Target, primosomal replication protein N from Pseudomonadota: MNCITLSGKLVERKALRYTPAGVAVSEGWLQHSSSQIESGVERLVEVEIAVVALGENARWLQAAPLGGAVKLTGFLAAKSRNSKAPVLHVNTLEFLEGNENGSILQEEG

Starting minibinder, 76 residues: SSEDEEYFEDNKQIMKYFFRLYKEGKIDIEELVADLKEMVGDEFSEEEKYRMAEFMLENGISEEAVEEFLRIMLSS

The two are predicted to dock like this:
């Protein structure tokens, strides 16, 4: 199982690019901070993680305001064969800014 | 090597994404190869290329397409 849910602020984003086949790719950085309980002790957690999105998710990541809050789901993978730095590959993205209800547009047929 | 096996396993999900685009007719076999090289890397050993081909078959890609994939991958 490799399933990650993480919220944070999109603090940096590279220019949108395309694969040779024309698939959109968006790369950025998510800054997360939270308070966690670890073995009964409260701990402040602050971390930045690289994120990458393909296709329609790339367009959504590009549309997100810089500094805006987002909630991402996806999976972790290594950046490259020569780097074990984790990258979060986005499966879903939800904008959280301004509305605490986490606006997800779900429409019936 | 064990590092190569981990890297291959870690990239199965992104490979499946592009296999899906191919099966849906959104990209052709040459474009599939190009995108895999861009997003996963092009430093695959000959053994890894055959493992990719096997994984393509497991994911419903036809034998004819997989043979073409191998011709392209092994010719470089």
């Amino acid at each position: 199982m490799n399933c990650i849910t993480l919220s944070g602020k999109l603090v940096e984003r590279k220019a949108l690019r395309y694969t040779p086949a024309g698939v959109a790719v968006s790369e950025g950085w998510l800054q997360h901070s939270s308070s966690q309980i670890e073995s009964g002790v409260e701990r402040l957690v602050e971390v930045e993680i690289a994120v990458v999105a393909l296709g329609e998710n790339a367009r959504w990541l590009q549309a997100a305001p810089l500094g805006g809050a987002v909630k991402l789901t996806g999976f972790l993978a290594a950046k490259s064969r020569n780097s074990k730095a984790p990258v979060l590959h986005v499966n879903t993205l939800e904008f959280l800014e301004g509305n605490e209800n986490g606006s997800i547009l779900q429409e019936e047929g | 090597s064990s590092e190569d096996e981990e890297y291959f396993e870690d990239n199965k999900q992104i490979m499946k994404y592009f296999f899906r685009l191919y099966k849906e007719g959104k990209i052709d076999i040459e474009e599939l190869v190009a995108d895999l090289k861009e997003m996963v890397g092009d430093e695959f050993s000959e053994e890894e290329k055959y493992r990719m081909a096997e994984f393509m078959l497991e994911n419903g890609i036809s034998e004819e397409a997989v043979e073409e994939f191998l011709r392209i991958m092994l010719s470089s």

The site lay on the target's strands and neighboring loops. One stretch ran from Arg17 through Thr19, Pro20 and Ala21 to Val23 and Val25, and another from Phe75 through Ala77 and Ala78 into a polar loop bearing Ser80, Arg81 and Asn82. Asn2, Leu54, His89 and Asn91 also belonged to it. Every structure and every effect on binding described here was computed, not measured. The starting design, which served as the first incumbent, had no reliably modelled position on the target.

In round 1, Leu21Phe+Ala34Ser+Asp35Tyr+Phe44Tyr compromised predicted affinity. The substitutions fell in the binder's first two helices and the loop following them, and three introduced new aromatic side chains. Neither design docked convincingly, so there were no contacts to explain the difference.

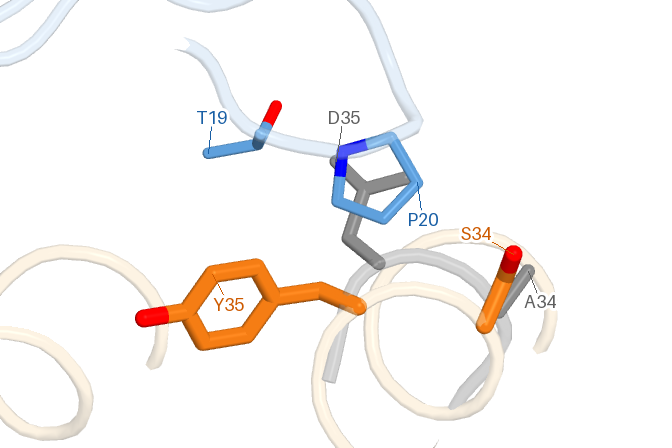
Asp35Tyr and Ala34Ser near target Thr19 and Pro20, with the old binder laid onto the new pose; old side chains are gray, new ones orange and target residues blue. These views use one predicted model apiece and draw its polar contacts as dashes; the text goes by what most predictions agree on, which may be fewer bonds.

In round 2, Glu31Leu appeared to boost predicted binding. A defined complex emerged, with the new leucine of helix 2 resting against target Ala21. A methyl group offers nothing to a carboxylate, so a nonpolar neighbor probably suited it better. This design became the incumbent.

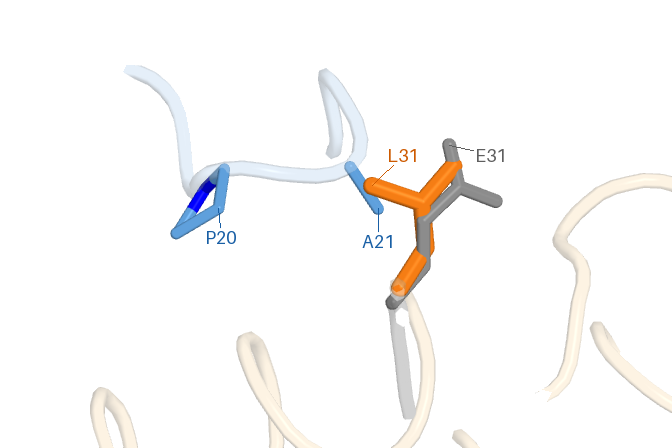
Glu31Leu beside target Pro20 and Ala21.

With Gln13Pro, in round 3, predicted affinity went down. The glutamine, in helix 1, had lain against target Phe75, whereas the variant had no dependable pose. Proline lacks the amide hydrogen that a helix needs and may have distorted this segment.

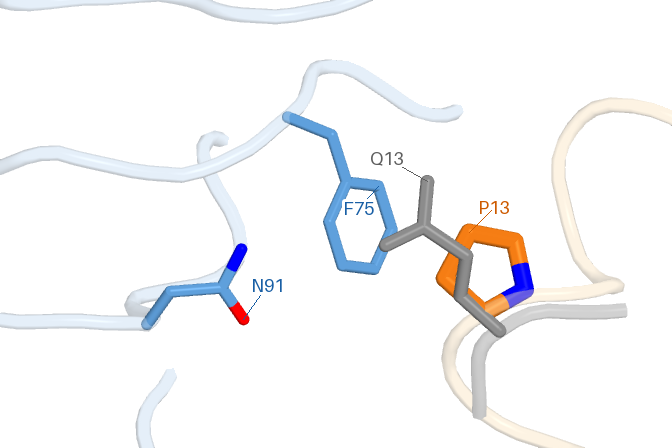
Gln13Pro with target Phe75 and Asn91.

The modelled effect of Asp10Gln+Glu43Asp, in round 4, was strongly unfavorable. Binder Asp10 in helix 1 had only grazed target Phe75, and Glu43, in the loop after helix 2, had only grazed target Arg81. Such light contacts did not explain why the docking became uncertain.

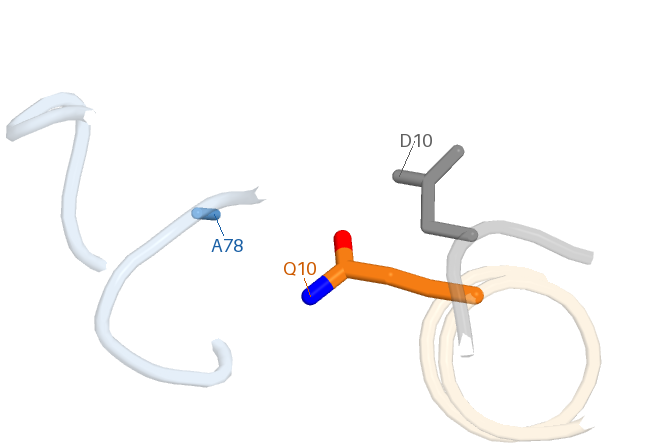
Asp10Gln near target Ala78.

In round 5, Ile14Leu+Ile27Leu+Glu38Lys+Glu48Lys was predicted to bind far worse than the incumbent, and no clear pose survived. The isoleucines had touched target Leu54 and Ala21, respectively. Binder Glu38 in helix 2 had formed a salt bridge with target Arg17, and Glu48 in helix 3 another with Arg81. Placing lysines opposite arginines plausibly turned attraction into repulsion, though no substitution was tested alone.

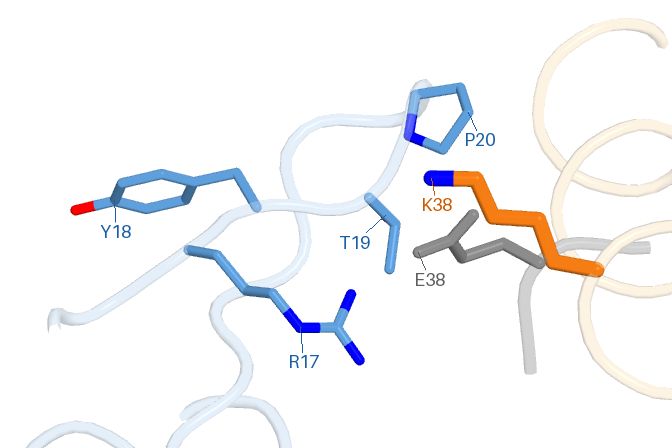
Glu38Lys with target Arg17, Tyr18, Thr19 and Pro20, the variant laid onto the earlier design's pose.

Round 6 brought Tyr7Glu+Glu48Tyr, which the prediction marked as likely detrimental to binding. Binder Tyr7 in helix 1 had lain against target Ser80 and Arg81, while Glu48 had paired with that same arginine. The variant could not be placed with confidence. Its new acid may have been a poor replacement for a broad ring, but the two changes could not be separated.

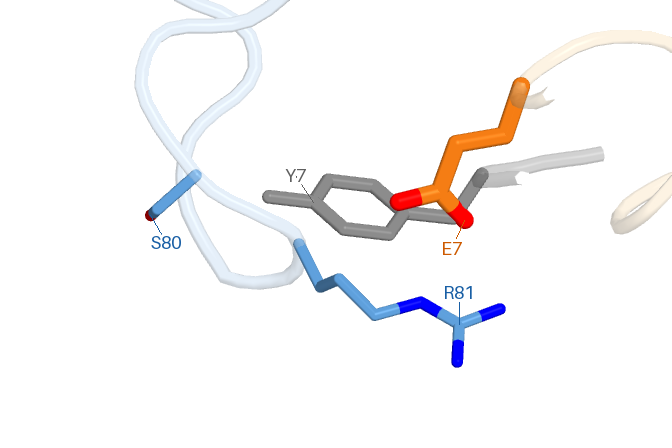
Tyr7Glu beside target Ser80 and Arg81.

In round 7, Tyr17Phe+Glu38Asp+Glu43Asp+Ser45Thr improved predicted affinity. Binder Phe17 in helix 1 kept the tyrosine's contacts with target Val23 and Leu54, nonpolar partners with no use for a hydroxyl. Asp38 likewise preserved the salt bridge to target Arg17 and the contact with Pro20. The clearest change was at binder position 43, where a glancing touch on target Arg81 became close packing, a salt bridge and a backbone hydrogen bond. Thr45, in the same loop, made no persistent contact. The shorter acid at 43 may have helped, but the credit belonged to the set, which was carried forward.

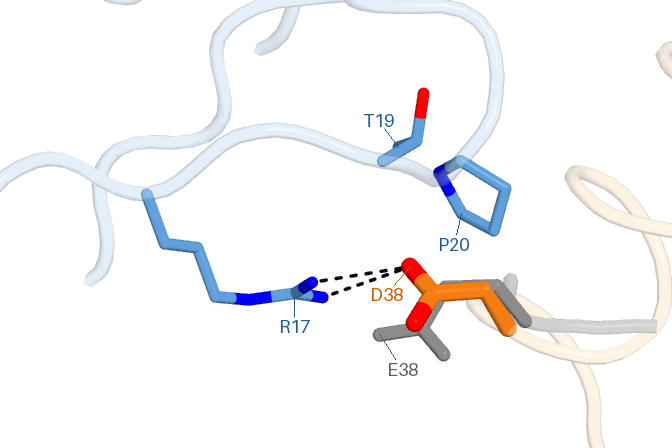
Glu38Asp with target Arg17, Thr19 and Pro20.

In round 8, Asp10Met+Ala34Phe appeared to compromise predicted binding severely, leaving no trustworthy pose. Binder Asp10 had brushed target Phe75 and Ala77, and Ala34 in helix 2 had sat against Pro20. A gap filled by a methyl group may have had no room for a phenyl ring, although the methionine could also have contributed.

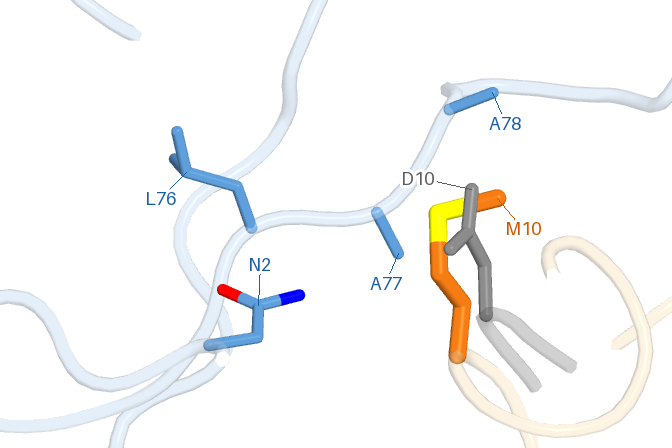
Asp10Met among target Asn2, Leu76, Ala77 and Ala78.

With Asp10Gln alone, in round 9, predicted affinity fell. The glutamine actually reached further than the aspartate, packing against target Ala77 and Ala78 and hydrogen bonding to the backbone of Ala78. These added contacts did not account for the decline, and showed that touching more of a target need not yield a better design.

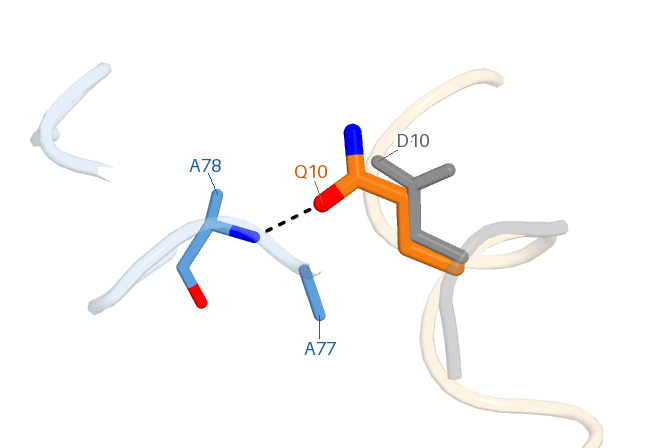
Asp10Gln beside target Ala77 and Ala78.

The computed effect of Tyr7Phe+Phe18His+Leu21Thr+Asp35Ser, in round 10, was highly unfavorable, and the complex lost its definition. Binder Phe18 in helix 1 had covered target Val23 and Leu54, with Leu21 at the edge of Val23. Asp35 in helix 2 had hydrogen bonded to target Thr19 and the backbone of Ala21. More polar residues probably suited the hydrophobic patch poorly, and serine may have been too short to keep those bonds. The cost of removing the Tyr7 hydroxyl, near target Ser80 and Arg81, remained unknown.

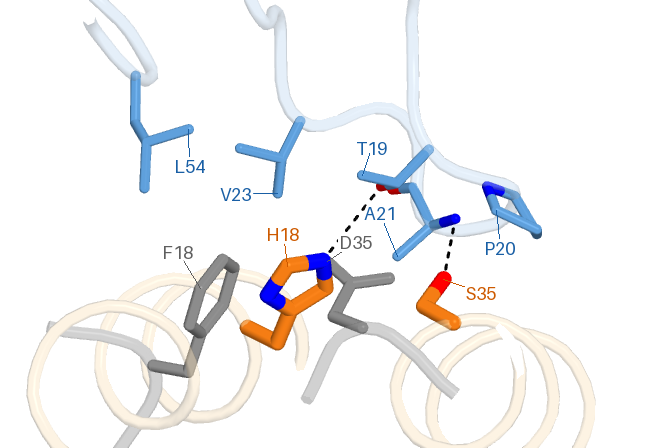
Asp35Ser and Phe18His with target Thr19, Pro20, Ala21, Val23 and Leu54.

In round 11, Tyr7Trp+Asp38Arg+Met39Phe+Glu48Arg fared far worse than the incumbent in predicted binding, with no credible docking. As in round 5, both acids that had paired with target Arg17 and Arg81 became cations. Bulkier rings also replaced binder Tyr7 and Met39, the latter of which had fitted against target Thr19, Val25 and Leu54 from helix 2. Repulsion and crowding were both plausible causes.

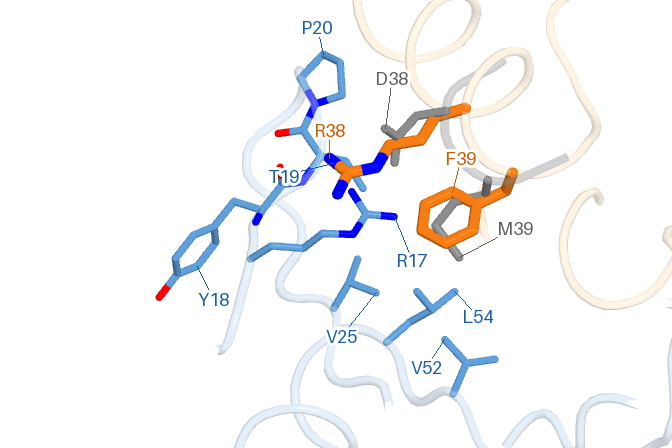
Met39Phe and Asp38Arg with target Arg17, Tyr18, Thr19, Pro20, Val25, Val52 and Leu54, the variant laid onto the earlier design's pose.

Round 12 brought Asn11His+Met39Ile+Val40Met, which the prediction marked as likely beneficial. Binder Asn11 in helix 1 had made no lasting contact, whereas histidine reached target Ala77. Ile39 retained only Thr19 among the methionine's target partners, and binder Asp38 now touched that threonine too. Position 40 stayed clear of the target before and after. The added ring surface at 11 was one possible source of the gain, and all three substitutions entered the incumbent.

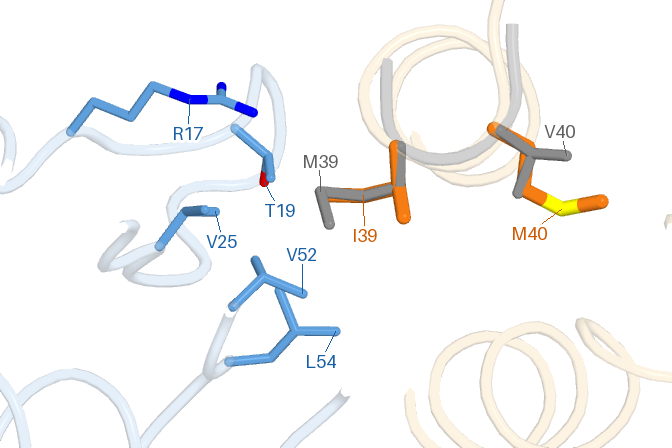
Met39Ile and Val40Met with target Arg17, Thr19, Val25, Val52 and Leu54.

In round 13, Asp10Gln+Gln13Pro sharply compromised predicted affinity. Binder Gln10 kept the aspartate's contact with target Ala77 and again bonded to the Ala78 backbone. Pro13 still touched target Phe75, and binder Ile14 gained contact with Leu54. The contacts thus offered no explanation, but each substitution had already been unfavorable alone, and strain in helix 1 remained a possibility.

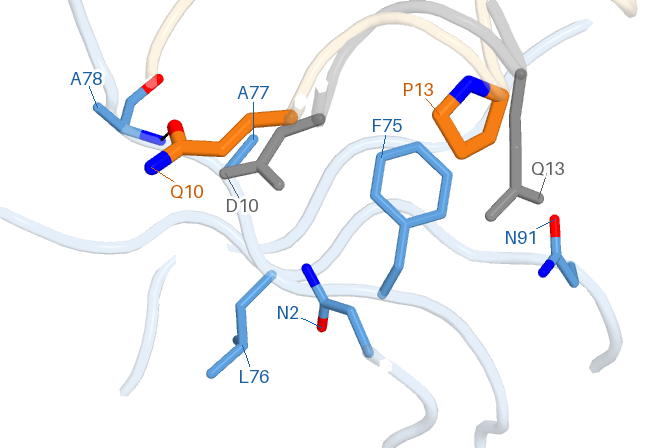
Asp10Gln and Gln13Pro with target Asn2, Phe75, Leu76, Ala77, Ala78 and Asn91.

In round 14, Asp10Gln+Asp38Met appeared to weaken predicted binding greatly. Binder Met38 lay against target Arg17 and Thr19 but gave up the salt bridge and the contact with Pro20, which binder Leu31 picked up. The lost charge pair fitted the earlier results with lysine and arginine at 38, although Gln10, bonded once more to the backbone of target Ala78, was a known liability.

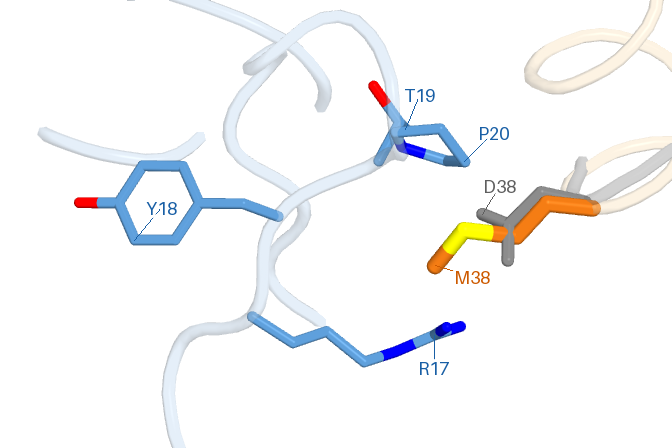
Asp38Met with target Arg17, Tyr18, Thr19 and Pro20.

With Phe17Gln+Phe18Asn+Met40Leu+Asp43Gln, in round 15, predicted affinity dropped steeply and the pose became unreliable. Both binder phenylalanines had covered target Val23, and Phe18 had also reached Leu54. Polar amides were probably poor partners for that nonpolar surface. Gln43 also lacked the charge with which the aspartate had paired with target Arg81, while Met40 had made no steady contact to lose.

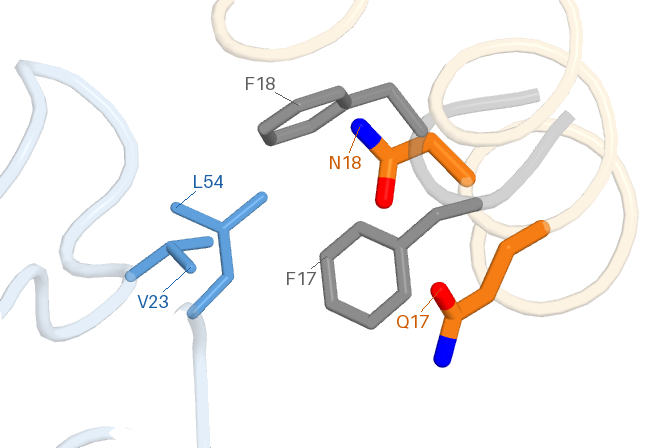
Phe17Gln and Phe18Asn with target Val23 and Leu54, the variant laid onto the earlier design's pose.

The modelled effect of Leu21Lys, in round 16, was markedly unfavorable. This helix 1 leucine had scarcely met target Val23, yet replacing it was enough to leave the docking unresolved. So slight a contact did not explain the loss. The leucine may have supported the binder's own fold, or a charge may have been unwelcome beside the hydrophobic patch.

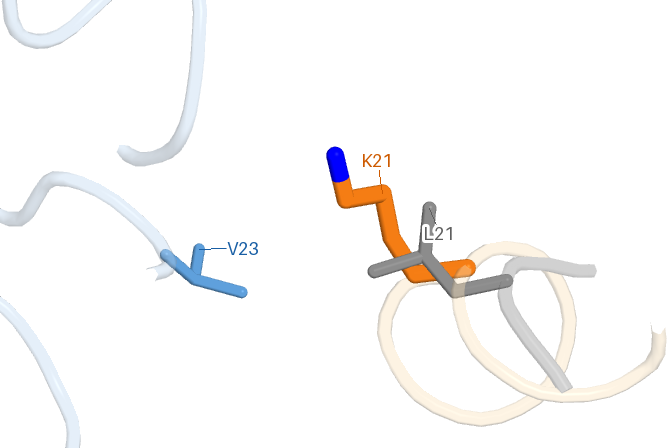
Leu21Lys near target Val23.

In round 17, Asp35His+Phe44Leu was predicted to bind much worse than the incumbent, again without a settled pose. Binder Asp35 had nestled against target Thr19 and Ala21, hydrogen bonding to the first and to the backbone of the second. An imidazole probably could not reproduce that compact arrangement. Loop residue Phe44 had only skimmed target Arg81, but its replacement could not be excluded as a cause.

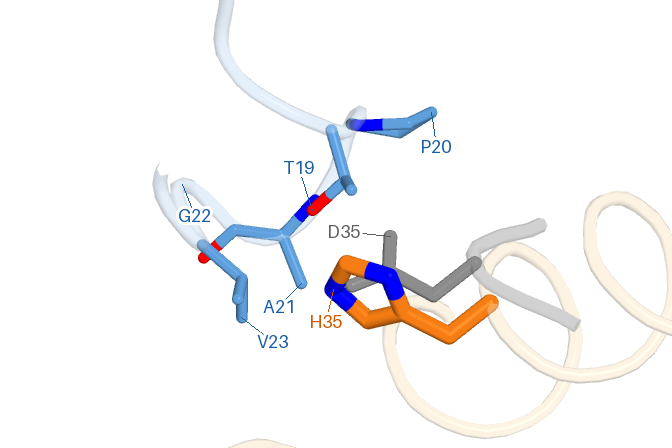
Asp35His with target Thr19, Pro20, Ala21, Gly22 and Val23, the variant laid onto the earlier design's pose.

Round 18 brought Ile14Val+Glu48Ile, which the prediction marked as likely to benefit binding greatly. The smaller valine in helix 1 kept the isoleucine's contacts with target Phe75 and His89. Binder Ile48 traded a salt bridge with target Arg81 for packing against it, while binder Glu3 gained a salt bridge to that arginine. Elsewhere, binder Asp10 hydrogen bonded to target Asn2, Ile27 met Ala21, and Tyr7 lost touch with Ala78. The pair may have let the binder settle differently, and both substitutions were kept.

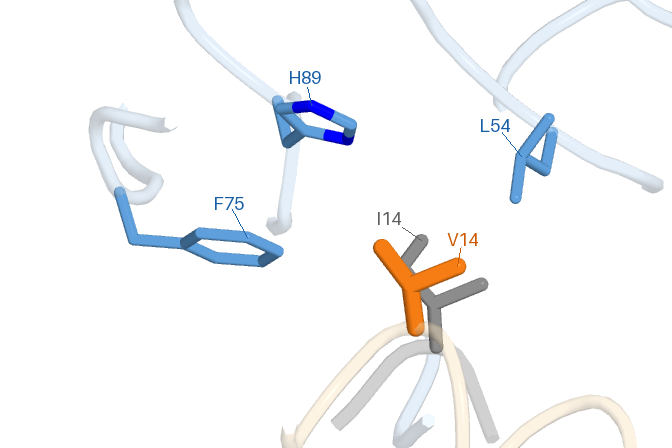
Ile14Val with target Leu54, Phe75 and His89.

That design was the best overall, with a confidently modelled interface and far better predicted binding than the start. It carried Asn11His+Ile14Val+Tyr17Phe+Glu31Leu+Glu38Asp+Met39Ile+Val40Met+Glu43Asp+Ser45Thr+Glu48Ile.

Final sequence: SSEDEEYFEDHKQVMKFFFRLYKEGKIDIELLVADLKDIMGDDFTEEIKYRMAEFMLENGISEEAVEEFLRIMLSS

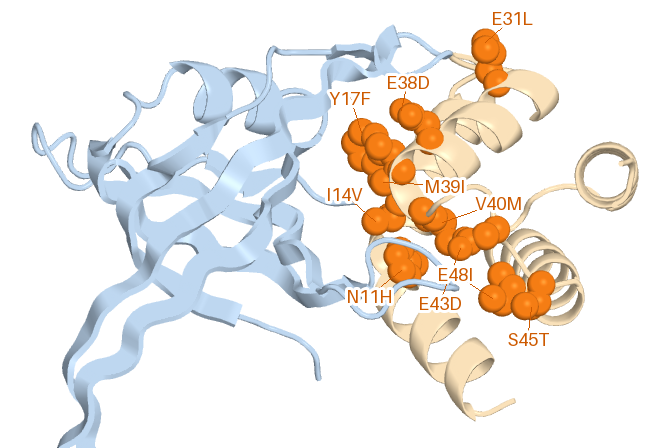
The whole final complex, with the target pale blue, the binder pale orange and side chains that differ from the start as orange spheres.

The predictions favored a nonpolar center flanked by acids. Binder Phe17, Phe18 and Ile39 covered the patch around target Val23, Val25 and Leu54, while Leu31 and a small Ala34 met Pro20 and Ala21. Leu31 was the only substitution to bring a gain by itself. Along helix 1, Val14 and Gln13 lay on target Phe75, and His11 and Asp10 on Ala77. Binder Asp35 supplied hydrogen bonds to target Thr19 and Ala21, and an acid at 38 answered Arg17. Target Arg81 was best served by both charge and packing: salt bridges from binder Glu3 and Asp4, contact with Tyr7, Thr45 and Ile48, and hydrogen bonds from Asp43 to its loop. An acid at binder position 48 was dispensable.

The predictions disfavored proline at binder position 13, glutamine at 10 and lysine at 21, each tested alone. With less certainty, since they came in combination, they also argued against cations facing the target's arginines, polar residues at 17 and 18, large rings at 34 and 39, and any of the tested replacements for Tyr7 or Asp35.